The target is a DUF6702 family protein from Ekhidna sp.

Target sequence: MRKLISILLLSSFYFGFGHDIKMAMFEIYEGKSGLEMTVTVDKEDFYSALSEEFPTKIQEHEIRDLAFEYLESRVSIKVNGACTSFSIHEIESGDLNIHLKGSLNLEVDNVQKVTISNTCMIDLFEDHDNIVKLRLNDRNRSFRMHRNRTSTEAIY

Starting binder sequence: MIDKEEFEEALKKFVEENNIGGGIEFVKVLLSDDGSLDEIETNNPLTPEQSKALLEFIKKFLRERQ

The two are predicted to dock like this:
Amino acid sequence: MRKLISILLLSSFYFGFGHDIKMAMFEIYEGKSGLEMTVTVDKEDFYSALSEEFPTKIQEHEIRDLAFEYLESRVSIKVNGACTSFSIHEIESGDLNIHLKGSLNLEVDNVQKVTISNTCMIDLFEDHDNIVKLRLNDRNRSFRMHRNRTSTEAIY
Amino acid sequence: MIDKEEFEEALKKFVEENNIGGGIEFVKVLLSDDGSLDEIETNNPLTPEQSKALLEFIKKFLRERQ
């Protein structure tokens, strides 16, 4: 009897769990030399977004620069009220995901406020979520962004 | 409106079943005016995989309550 209940629960969790995991993860955290950012996205979805944005065929050596151009057009970050640019300096392609690594181009002593706007891939995929995870000031906060909520503000 | 006791019980079960060790002691959940999930906060950092699993669990919990 207990094994039958566990099987039903596992089937239920597996079905919902496996079906609903497609979301992009944007993480901003305190690194050794400043604020760092990583982006994890579904490989096929992200390549579709790049192909729609850039009309010519994309060469492998162009992917990092085009990914940066796409992200720059869709993601806006302010720290303590000041607009902040970011750089992408590494791209790693896994089996199902692409991982982008970069940093925010700012010097800041004390983060009091972060404002983020993020519209990545919401024009192509109706149920797409962009999760922005902030690991700042010893807090672990995650913000869900989607087509009906493309901007948020974290106060510290 | 979320039943806090029901959520806490479901969350403990989820954490146990998914081997999210290392002591999640609280999960703060913020909802928008329409009841959709806006923000979560945890006491300890989670891996990207754990964060995705937790977010999907909370979204499912909220969706099932309509």
């Amino acid at each position: 009897m207990r094994k039958l209940i566990s099987i039903l629960l596992l089937s239920s969790f597996y079905f919902g769990f496996g079906h609903d995991i497609k979301m992009a993860m944007f993480e901003i955290y305190e690194g050794k030399s400043g604020l760092e950012m990583t982006v994890t996205v579904d490989k096929e979805d992200f390549y579709s977004a790049l192909s729609e944005e850039f009309p010519t065929k994309i060469q492998e050596h162009e992917i990092r620069d085009l990914a940066f151009e796409y992200l720059e057009s869709r993601v806006s970050i302010k720290v303590n009220g000041a607009c902040t640019s970011f750089s992408i300096h590494e791209i790693e392609s896994g089996d199902l995901n692409i991982h982008l690594k970069g940093s925010l181009n700012l010097e800041v002593d004390n983060v009091q406020k972060v404002t983020i706007s993020n519209t990545c891939m919401i024009d192509l995929f109706e149920d797409h979520d962009n999760i922005v995870k902030l690991r700042l000031n010893d807090r672990n906060r995650s913000f869900r962004m989607h087509r009906n909520r493309t901007s948020t503000e974290a106060i510290y | 409106m979320i039943d806090k006791e029901e959520f806490e019980e479901a969350l403990k079960k989820f954490v146990e079943e998914n081997n999210i060790g290392g002591g999640i002691e609280f999960v703060k959940v913020l909802l928008s005016d329409d009841g959709s999930l806006d923000e979560i906060e945890t006491n300890n950092p989670l891996t990207p995989e754990q964060s995705k699993a937790l977010l999907e669990f909370i979204k499912k919990f909220l969706r099932e309550r309509q």

Every structure and outcome here comes from computed predictions, and none has been measured.

## Trial 1: Glu39 and Lys60

With the starting binder as the baseline, what follows from changing its Glu39 to Arg and Lys60 to Arg? Glu39, on the second strand, forms a salt bridge with target Arg141 and rests against target Phe143. Lys60, on the second helix, has no lasting contact.

Predicted binding is far weaker, and the model cannot place the binder reliably. Reversing the charge beside target Arg141 probably turns attraction into repulsion, though that change is not tested alone. The baseline stays.

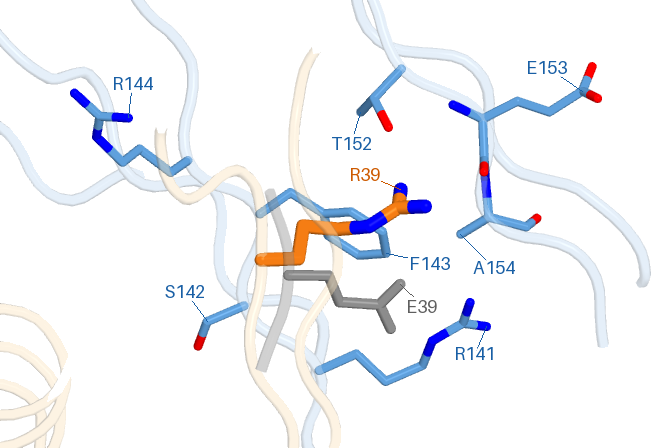
Glu39 to Arg, overlaid on the baseline pose, with the old side chain gray, the new one orange, and target residues including Arg141 and Phe143 blue. Only one of the repeated predictions is pictured each time, with dashes for its possible hydrogen bonds; a bond that most other predictions lack is treated as absent in the text.

## Trial 2: Glu39, Leu46 and Lys52

What if the binder takes Glu39 to Asp, Leu46 to Lys and Lys52 to Ser? Glu39 pairs with target Arg141, and loop residue Leu46 hydrogen-bonds through its backbone to target Lys133. Lys52, on the second helix, lies against target Ile21, Met23 and Met25.

By the model, this variant is far less likely to bind, and it is dropped. No dependable complex emerges. Asp may be too short for the salt bridge, Ser offers less packing surface, and Lys46 adds positive charge near target Lys133. Any of these could contribute.

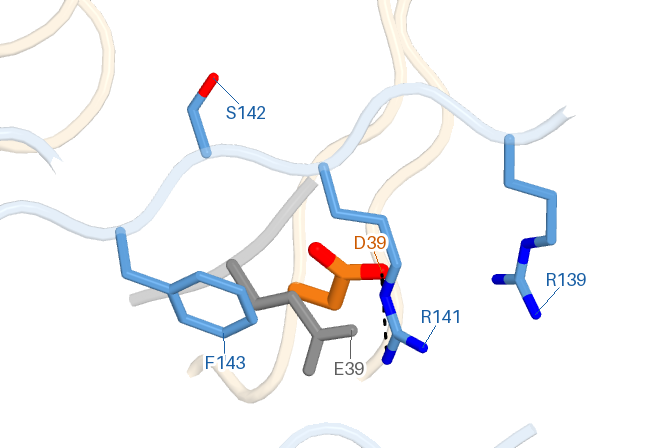
Glu39 to Asp, with target Arg139, Arg141 and Phe143.

## Trial 3: Glu17, Leu37 and Asp38

How does the binder fare with Glu17 to Lys, Leu37 to Met and Asp38 to Lys? Glu17, on the first helix, has no regular target partner. The backbone of loop residue Leu37 bonds to target Arg144. Asp38, on the second strand, pairs backbones with that arginine and forms a salt bridge with target Arg149.

Predicted binding is about the same, so the baseline stands. The binder repositions and Met37 only grazes the target, but Lys38 keeps the backbone pairing and still leans on target Arg149. A new hydrogen bond from binder Ser32 to Arg149 may offset the lost salt bridge.

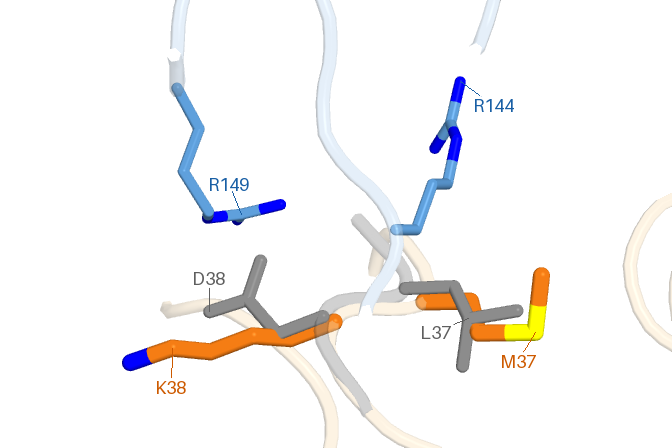
Asp38 to Lys and Leu37 to Met, with target Arg144 and Arg149.

## Trial 4: Glu17, Leu37 and Glu41

What comes of Glu17 to Asn, Leu37 to Phe and Glu41 to Leu? Binder Glu17 is outside the interface, and Leu37 has its backbone bond to target Arg144. Glu41, on the second strand, forms a salt bridge with target Arg139 and lies along target Arg141.

The model predicts much weaker binding and finds no trustworthy arrangement, so nothing is kept. A plausible cause is that Leu41 leaves the target's arginines without an acidic neighbor, although the bulk of Phe37 could also matter.

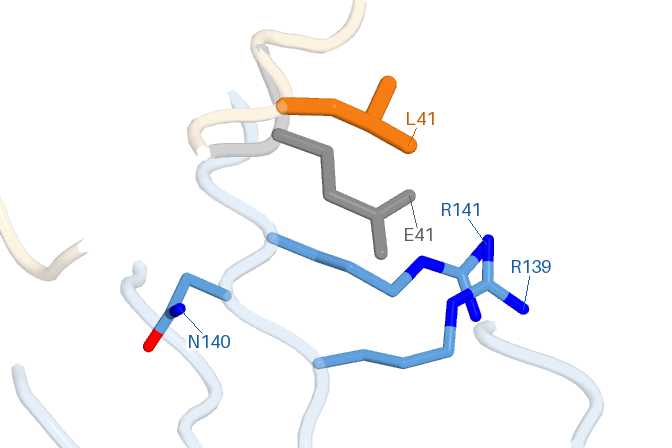
Glu41 to Leu, with target Arg139, Asn140 and Arg141.

## Trial 5: Glu17 and Leu46

What is the effect of Glu17 to Lys with Leu46 to Tyr? Of these binder residues, only Leu46 engages the target, through its backbone bond to target Lys133.

The variant is about as likely to bind, by the model, and the baseline remains. Tyr46 makes the same bond, and Lys17 finds no partner. A contact made by the backbone can presumably survive a new side chain, provided the loop keeps its shape.

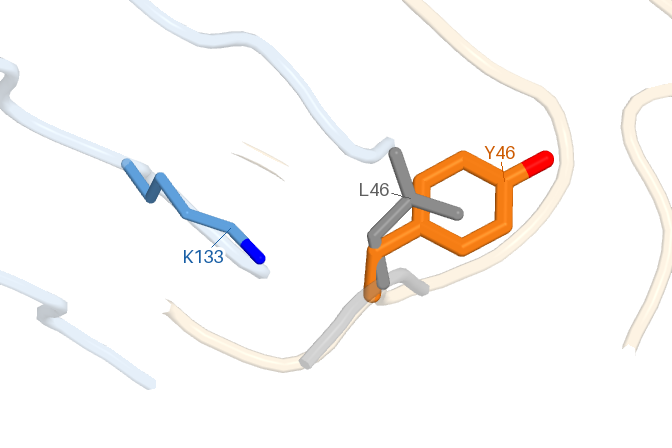
Leu46 to Tyr beside target Lys133, with the old binder overlaid on the new pose.

## Trial 6: Glu41 and Thr42

How does the binder respond to Glu41 to Ala and Thr42 to Ile, both on the second strand? Glu41 bridges to target Arg139, while Thr42 pairs backbones with target Asn140.

Predicted binding weakens sharply, with no reliable placement, and both changes are discarded. Ile generally suits a strand, so the likelier cause is that Ala41 lacks both the charge and the reach of Glu. The two effects cannot be separated here.

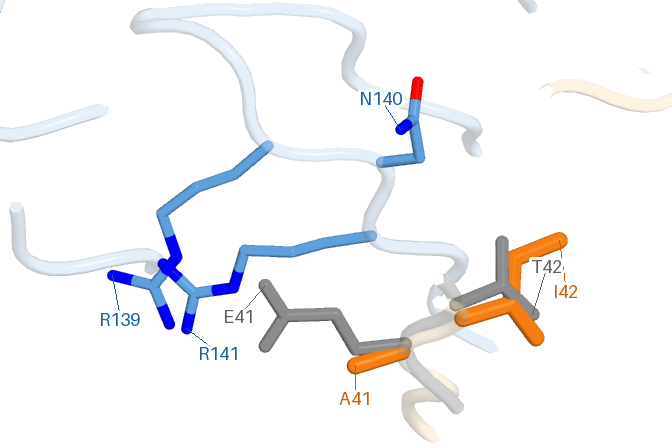
Glu41 to Ala and Thr42 to Ile, overlaid on the baseline pose, with target Arg139, Asn140 and Arg141.

## Trial 7: Glu41 and Leu46

What happens with Glu41 to Met and Leu46 to Lys? Binder Glu41 touches target Arg139 and Arg141, and the Leu46 backbone bonds to target Lys133.

The model rates this design far less likely to bind and cannot settle where it sits. Met is long and flexible but uncharged, which suggests that length cannot replace the salt bridge. Lys46 may also be repelled by this basic surface. Neither change is retained.

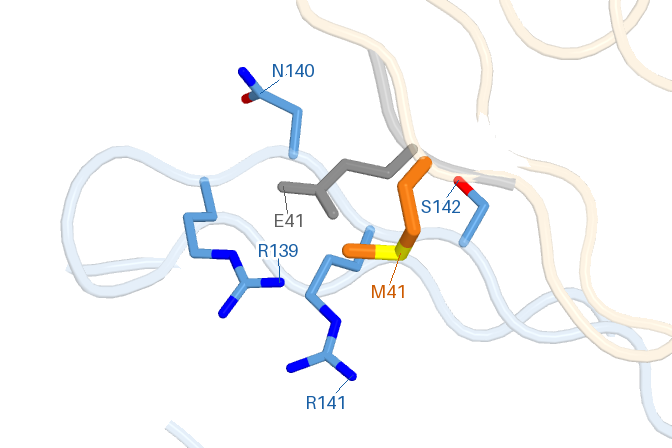
Glu41 to Met, overlaid on the baseline pose, with target Arg139 and Arg141.

## Trial 8: Glu41 and Pro48

Where do Glu41 to Arg and Pro48 to Ala lead? Binder Glu41 is the partner of target Arg139, while Pro48, early in the second helix, just brushes target Met25.

They lead to far weaker predicted binding, and the baseline holds. The geometry is uncertain, but Arg41 would put a positive charge beside target Arg139 and Arg141. That repulsion seems more important than the faint contact of Pro48.

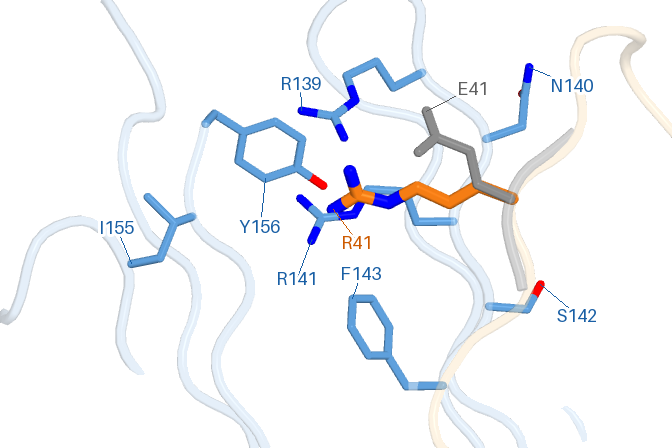
Glu41 to Arg, overlaid on the baseline pose, with target Arg139, Arg141 and Phe143.

## Trial 9: Asp38 and Thr42

What about Asp38 to Ala and Thr42 to Lys, at opposite ends of the binder's second strand? The old residues pair backbones with target Arg144 and Asn140, respectively, and Asp38 also bridges to target Arg149.

Binding becomes much less likely, by the model, which offers no convincing complex. Since position 38 tolerates Lys in trial 3, suspicion falls on Lys42, whose charge would sit near target Arg139. Ala38 may still contribute, and both changes are dropped.

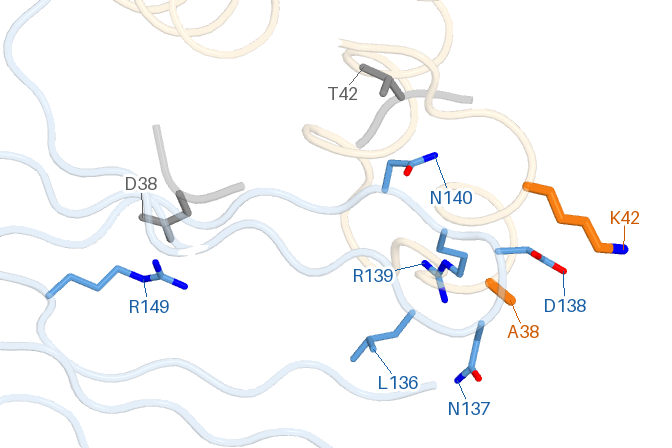
Asp38 to Ala and Thr42 to Lys, overlaid on the baseline pose, with target Arg139, Asn140 and Arg149.

## Trial 10: Glu39 and Glu41

How do Glu39 to Leu and Glu41 to Val affect the binder? These glutamates form salt bridges with target Arg141 and Arg139, respectively.

Modelled binding is far weaker, and the binder has no well-defined position. Leu and Val fit readily into strands but cannot balance an arginine's charge. As in earlier trials at these positions, the target appears to favor an acid with the reach of Glu. The starting design remains the baseline.

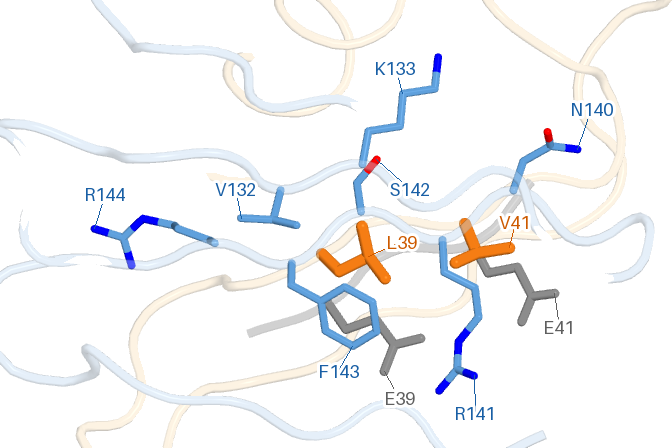
Glu39 to Leu and Glu41 to Val, overlaid on the baseline pose, with target Asn140, Arg141 and Phe143.

## Trial 11: Lys59 and Arg63

What do Lys59 to Met and Arg63 to Gln do on the binder's second helix? Lys59 forms a salt bridge with target Asp129 but also presses against the like-charged target Arg144. Arg63 has no persistent contact.

Predicted binding is stronger, and both changes enter the baseline. Met59 nestles against target Ile21, Met23 and Arg144. As the binder resettles, its Ile40 packs against target Ser142, its Lys28 nears target Arg141, and its Leu37 loses the bond to target Arg144. Nonpolar packing and relief of repulsion at position 59 probably outweigh the lost salt bridge, though Gln63 also removes positive charge and may share the credit.

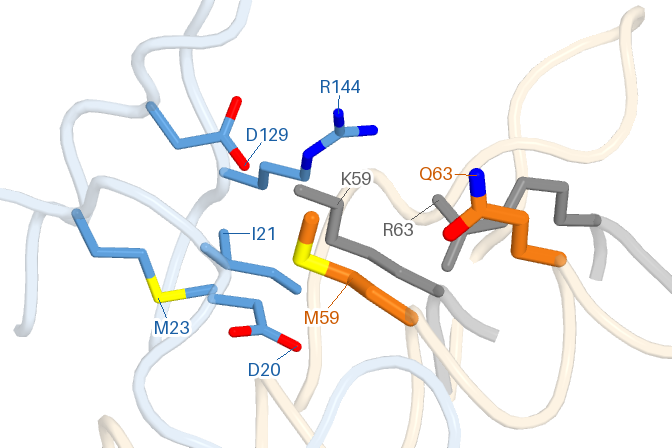
Lys59 to Met and Arg63 to Gln, with target Ile21, Met23, Asp129 and Arg144.

## Trial 12: Glu56 and Lys60

How does the new baseline take Glu56 to Ile and Lys60 to Glu, on the same helix? Glu56 lies against target Ile21 and Met23. Lys60 now touches target Phe17 and Ile21 and bonds to the backbone of target Gly16.

Predicted binding hardly changes, and neither change is adopted. Ile56 touches only target Ile21, and Glu60 has no stable partner. Binder Leu55 loses target Met23, and binder Met59 loses target Ile21. The contacts do not explain why these losses cost so little.

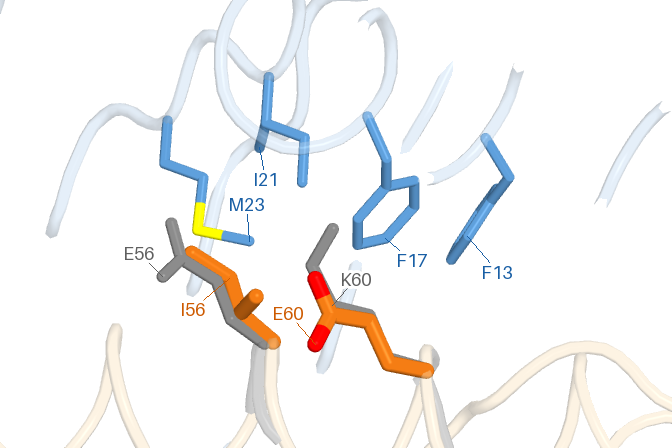
Glu56 to Ile and Lys60 to Glu near target Phe17, Ile21 and Met23, with the old binder overlaid on the new pose.

## Trial 13: Asp38 and Lys60

What if Asp38 to Gln accompanies Lys60 to Glu? Binder Asp38 holds target Arg144 by the backbone and target Arg149 by a salt bridge, while Lys60 reaches target Gly16, Phe17 and Ile21.

The model finds binding about equally likely, leaving the baseline in place. In an adjusted pose, Gln38 loses the salt bridge but keeps the backbone pairing and still touches target Arg149. Glu60 only skims target Ile21, and binder Leu55 leaves target Met23. Apparently neither original side chain is essential.

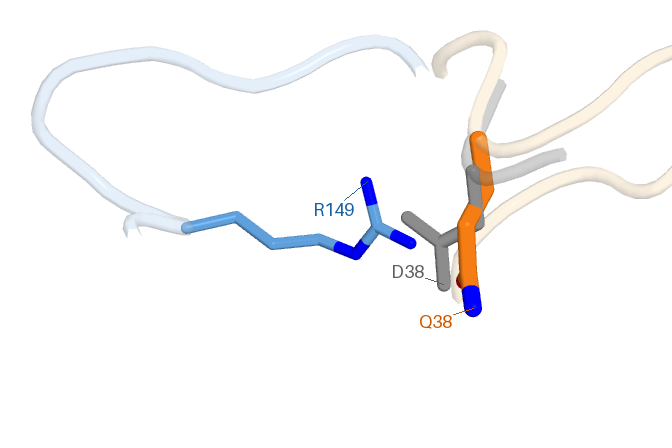
Asp38 to Gln, with target Arg149.

## Trial 14: Thr47, Leu55 and Glu56

What results from Thr47 to Gln, Leu55 to Met and Glu56 to Val? Binder Thr47, in the loop, lightly touches target Lys133. On the second helix, Leu55 meets target Met23 and Ile131, and Glu56 meets target Ile21 and Met23.

This design is more likely to bind, by the model, and becomes the baseline with all three changes. Met55 keeps the old partners and extends to target Ser142 and Arg144, while Val56 and Gln47 retain their predecessors' contacts. The binder moves, so that its Pro45 backbone bonds to target Lys133, its Lys28 withdraws from target Arg141, and its Met59 leaves target Ile21. The reach of Met55 and the nonpolar surface of Val56 plausibly suit this patch, but no change is isolated.

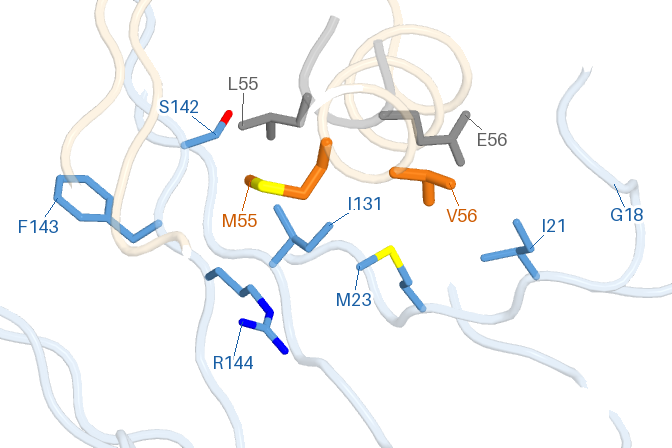
Leu55 to Met and Glu56 to Val, with target Ile21, Met23, Ile131, Ser142 and Arg144.

## Trial 15: Phe26 and Ile40

How do the smaller side chains of Phe26 to Leu and Ile40 to Val perform? Binder Phe26, on the first strand, has no consistent target contact. Ile40, on the second, pairs backbones with target Ser142.

Predicted binding stays roughly level, and the baseline is unchanged. Leu26 remains unengaged, and Val40 preserves the pairing, probably because Val, like Ile, favors strands. The binder's position alters, costing a Thr42 bond to target Asn140 and the Pro45 bond to target Lys133, with little apparent penalty.

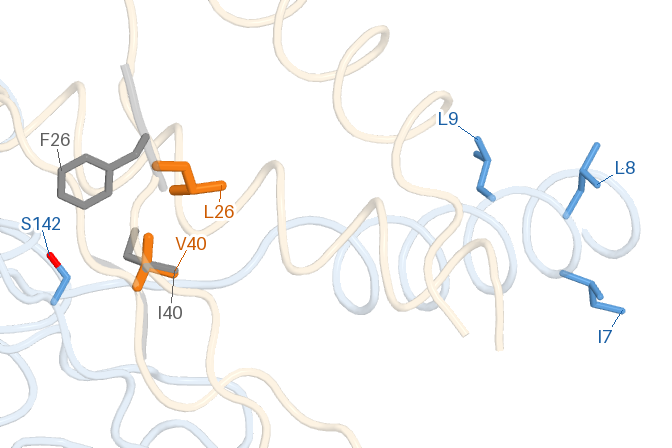
Ile40 to Val and Phe26 to Leu, with target Ile7, Leu8, Leu9 and Ser142.

## Trial 16: Leu11 and Ala53

What about larger side chains, with Leu11 to Phe and Ala53 to Met? These sit on the binder's first and second helices, and neither holds a target contact in the baseline.

Predicted binding is weaker, so both are set aside. Met53 gains contact with target Ile21, Phe11 gains none, and binder Pro45 loses its bond to target Lys133. That bond also disappears in trial 15, so the contacts leave the decline unexplained. The added bulk may disturb the binder's own packing.

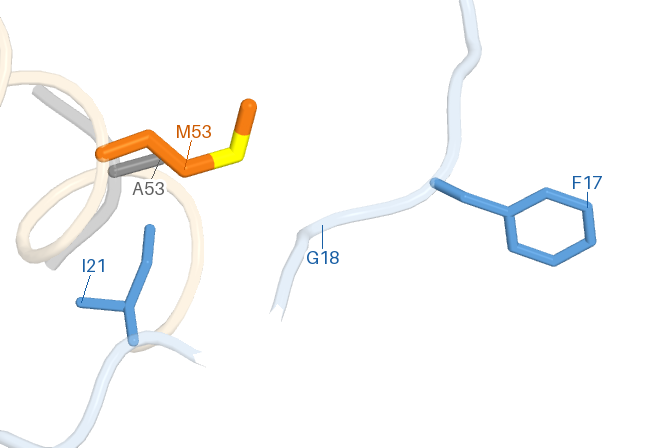
Ala53 to Met, with target Phe17, Gly18 and Ile21.

## Trial 17: Asp38, Pro45 and Arg65

How does the binder do with Asp38 to Gln, Pro45 to Asn and Arg65 to Asn? Asp38 engages target Arg144 and Arg149. Pro45, in the loop, rests on target Asn140 and bonds to target Lys133. Arg65, late in the second helix, has no fixed partner.

It is less likely to bind, by the model, and the baseline stays. Gln38 again loses the salt bridge, while binder Ser32 bonds to target Arg149. Asn45 hydrogen-bonds to target Lys133 and Arg135 but leaves target Asn140, to which binder Thr42 also loses a bond. Because Gln38 is tolerated in trial 13, losing proline's hold on the loop's shape is the likelier cause.

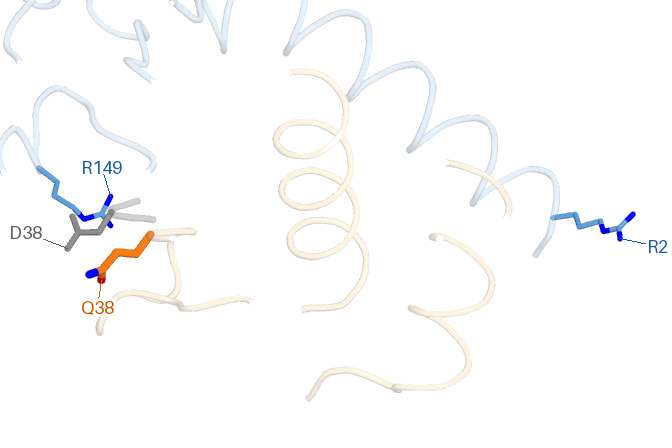
Asp38 to Gln, with target Arg2 and Arg149.

## Trial 18: Lys12 and Pro45

What follows from Lys12 to Leu and Pro45 to Phe? Binder Lys12, on the first helix, makes no sustained contact, while Pro45 touches target Lys133 and Asn140.

The model predicts weaker binding, and the changes are not kept. Phe45 lies against target Lys133 and Arg135, and binder Thr42 loses a bond to target Asn140. The binder reorients, with Leu12 touching target Leu10 and other residues meeting target Arg2, Leu4 and Ile5. These additions apparently fail to compensate, and a second decline without Pro45 suggests that its rigid ring helps seat the loop.

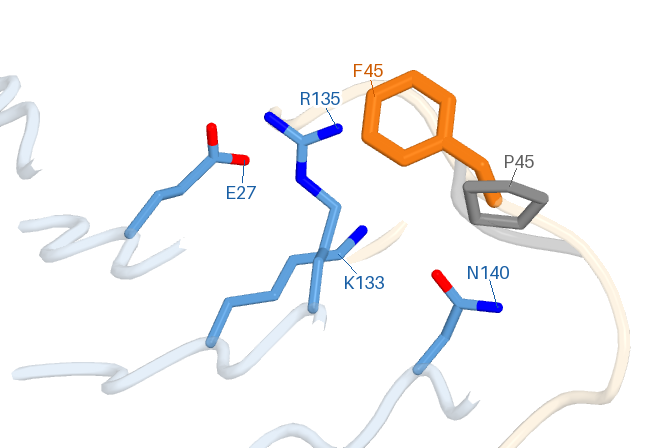
Pro45 to Phe, with target Glu27, Lys133, Arg135 and Asn140.

## Trial 19: Val27 and Leu31

What is the effect of Val27 to Tyr and Leu31 to Trp? Both lie on the binder's first strand, without regular target contacts.

Predicted binding is far weaker, and the baseline is retained. Neither new ring engages the target, yet the binder is displaced. Its Asn43, Pro45 and Val56 lose contacts with target Asn140, Lys133 and Met23, respectively, while its Met59 gains target Asp129. The large rings may distort the fold that supports the interface.

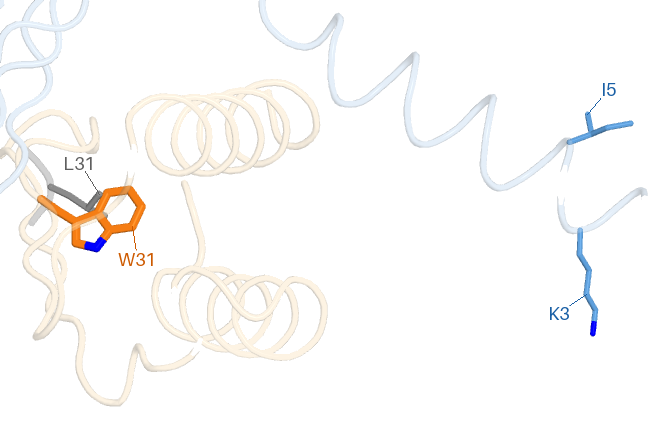
Leu31 to Trp, with target Lys3 and Ile5.

## The resulting design

The best design overall comes from trial 14 and carries Thr47 to Gln, Leu55 to Met, Glu56 to Val, Lys59 to Met and Arg63 to Gln. Its predicted binding is far stronger than the starting design's, and the model is confident in its interface.

Final binder sequence: MIDKEEFEEALKKFVEENNIGGGIEFVKVLLSDDGSLDEIETNNPLQPEQSKALMVFIMKFLQERQ

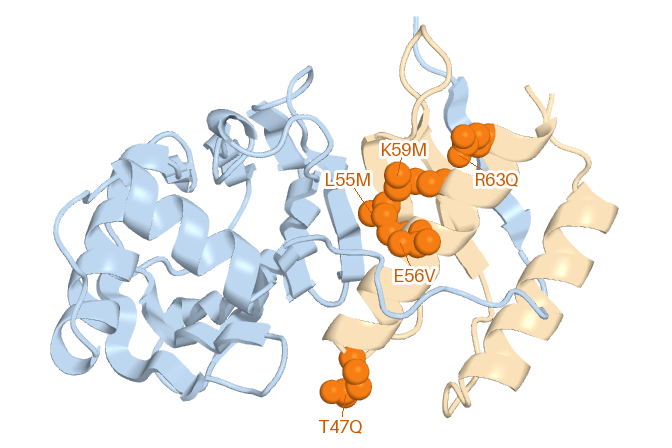
The final complex, with the target pale blue, the binder pale orange, and side chains that differ from the start as orange spheres.

## What this target wants

The predictions favor a binder strand whose positions 38, 40 and 42 pair backbones with target Arg144, Ser142 and Asn140. They favor Glu at binder positions 39 and 41, facing target Arg141 and Arg139. Every variant replacing either Glu has far weaker predicted binding, even with Asp at 39, though none is a lone change. Position 38 can accept Lys or Gln, and position 40 accepts Val.

In the binder's following loop, the model prefers Pro45 against target Asn140 and allows Leu or Tyr at 46, whose backbone bonds to target Lys133. On the second helix, it favors nonpolar Met55, Val56 and Met59, which together cover target Ile21, Met23, Ile131 and Arg144.

The predictions argue against adding positive charge at binder positions 39, 41, 42 and perhaps 46, and against large aromatic rings at 27 and 31, although all of this evidence comes from combined changes. They also give no reason to pursue extra contacts at the edge of the site at the expense of the strand, loop and helix that carry it.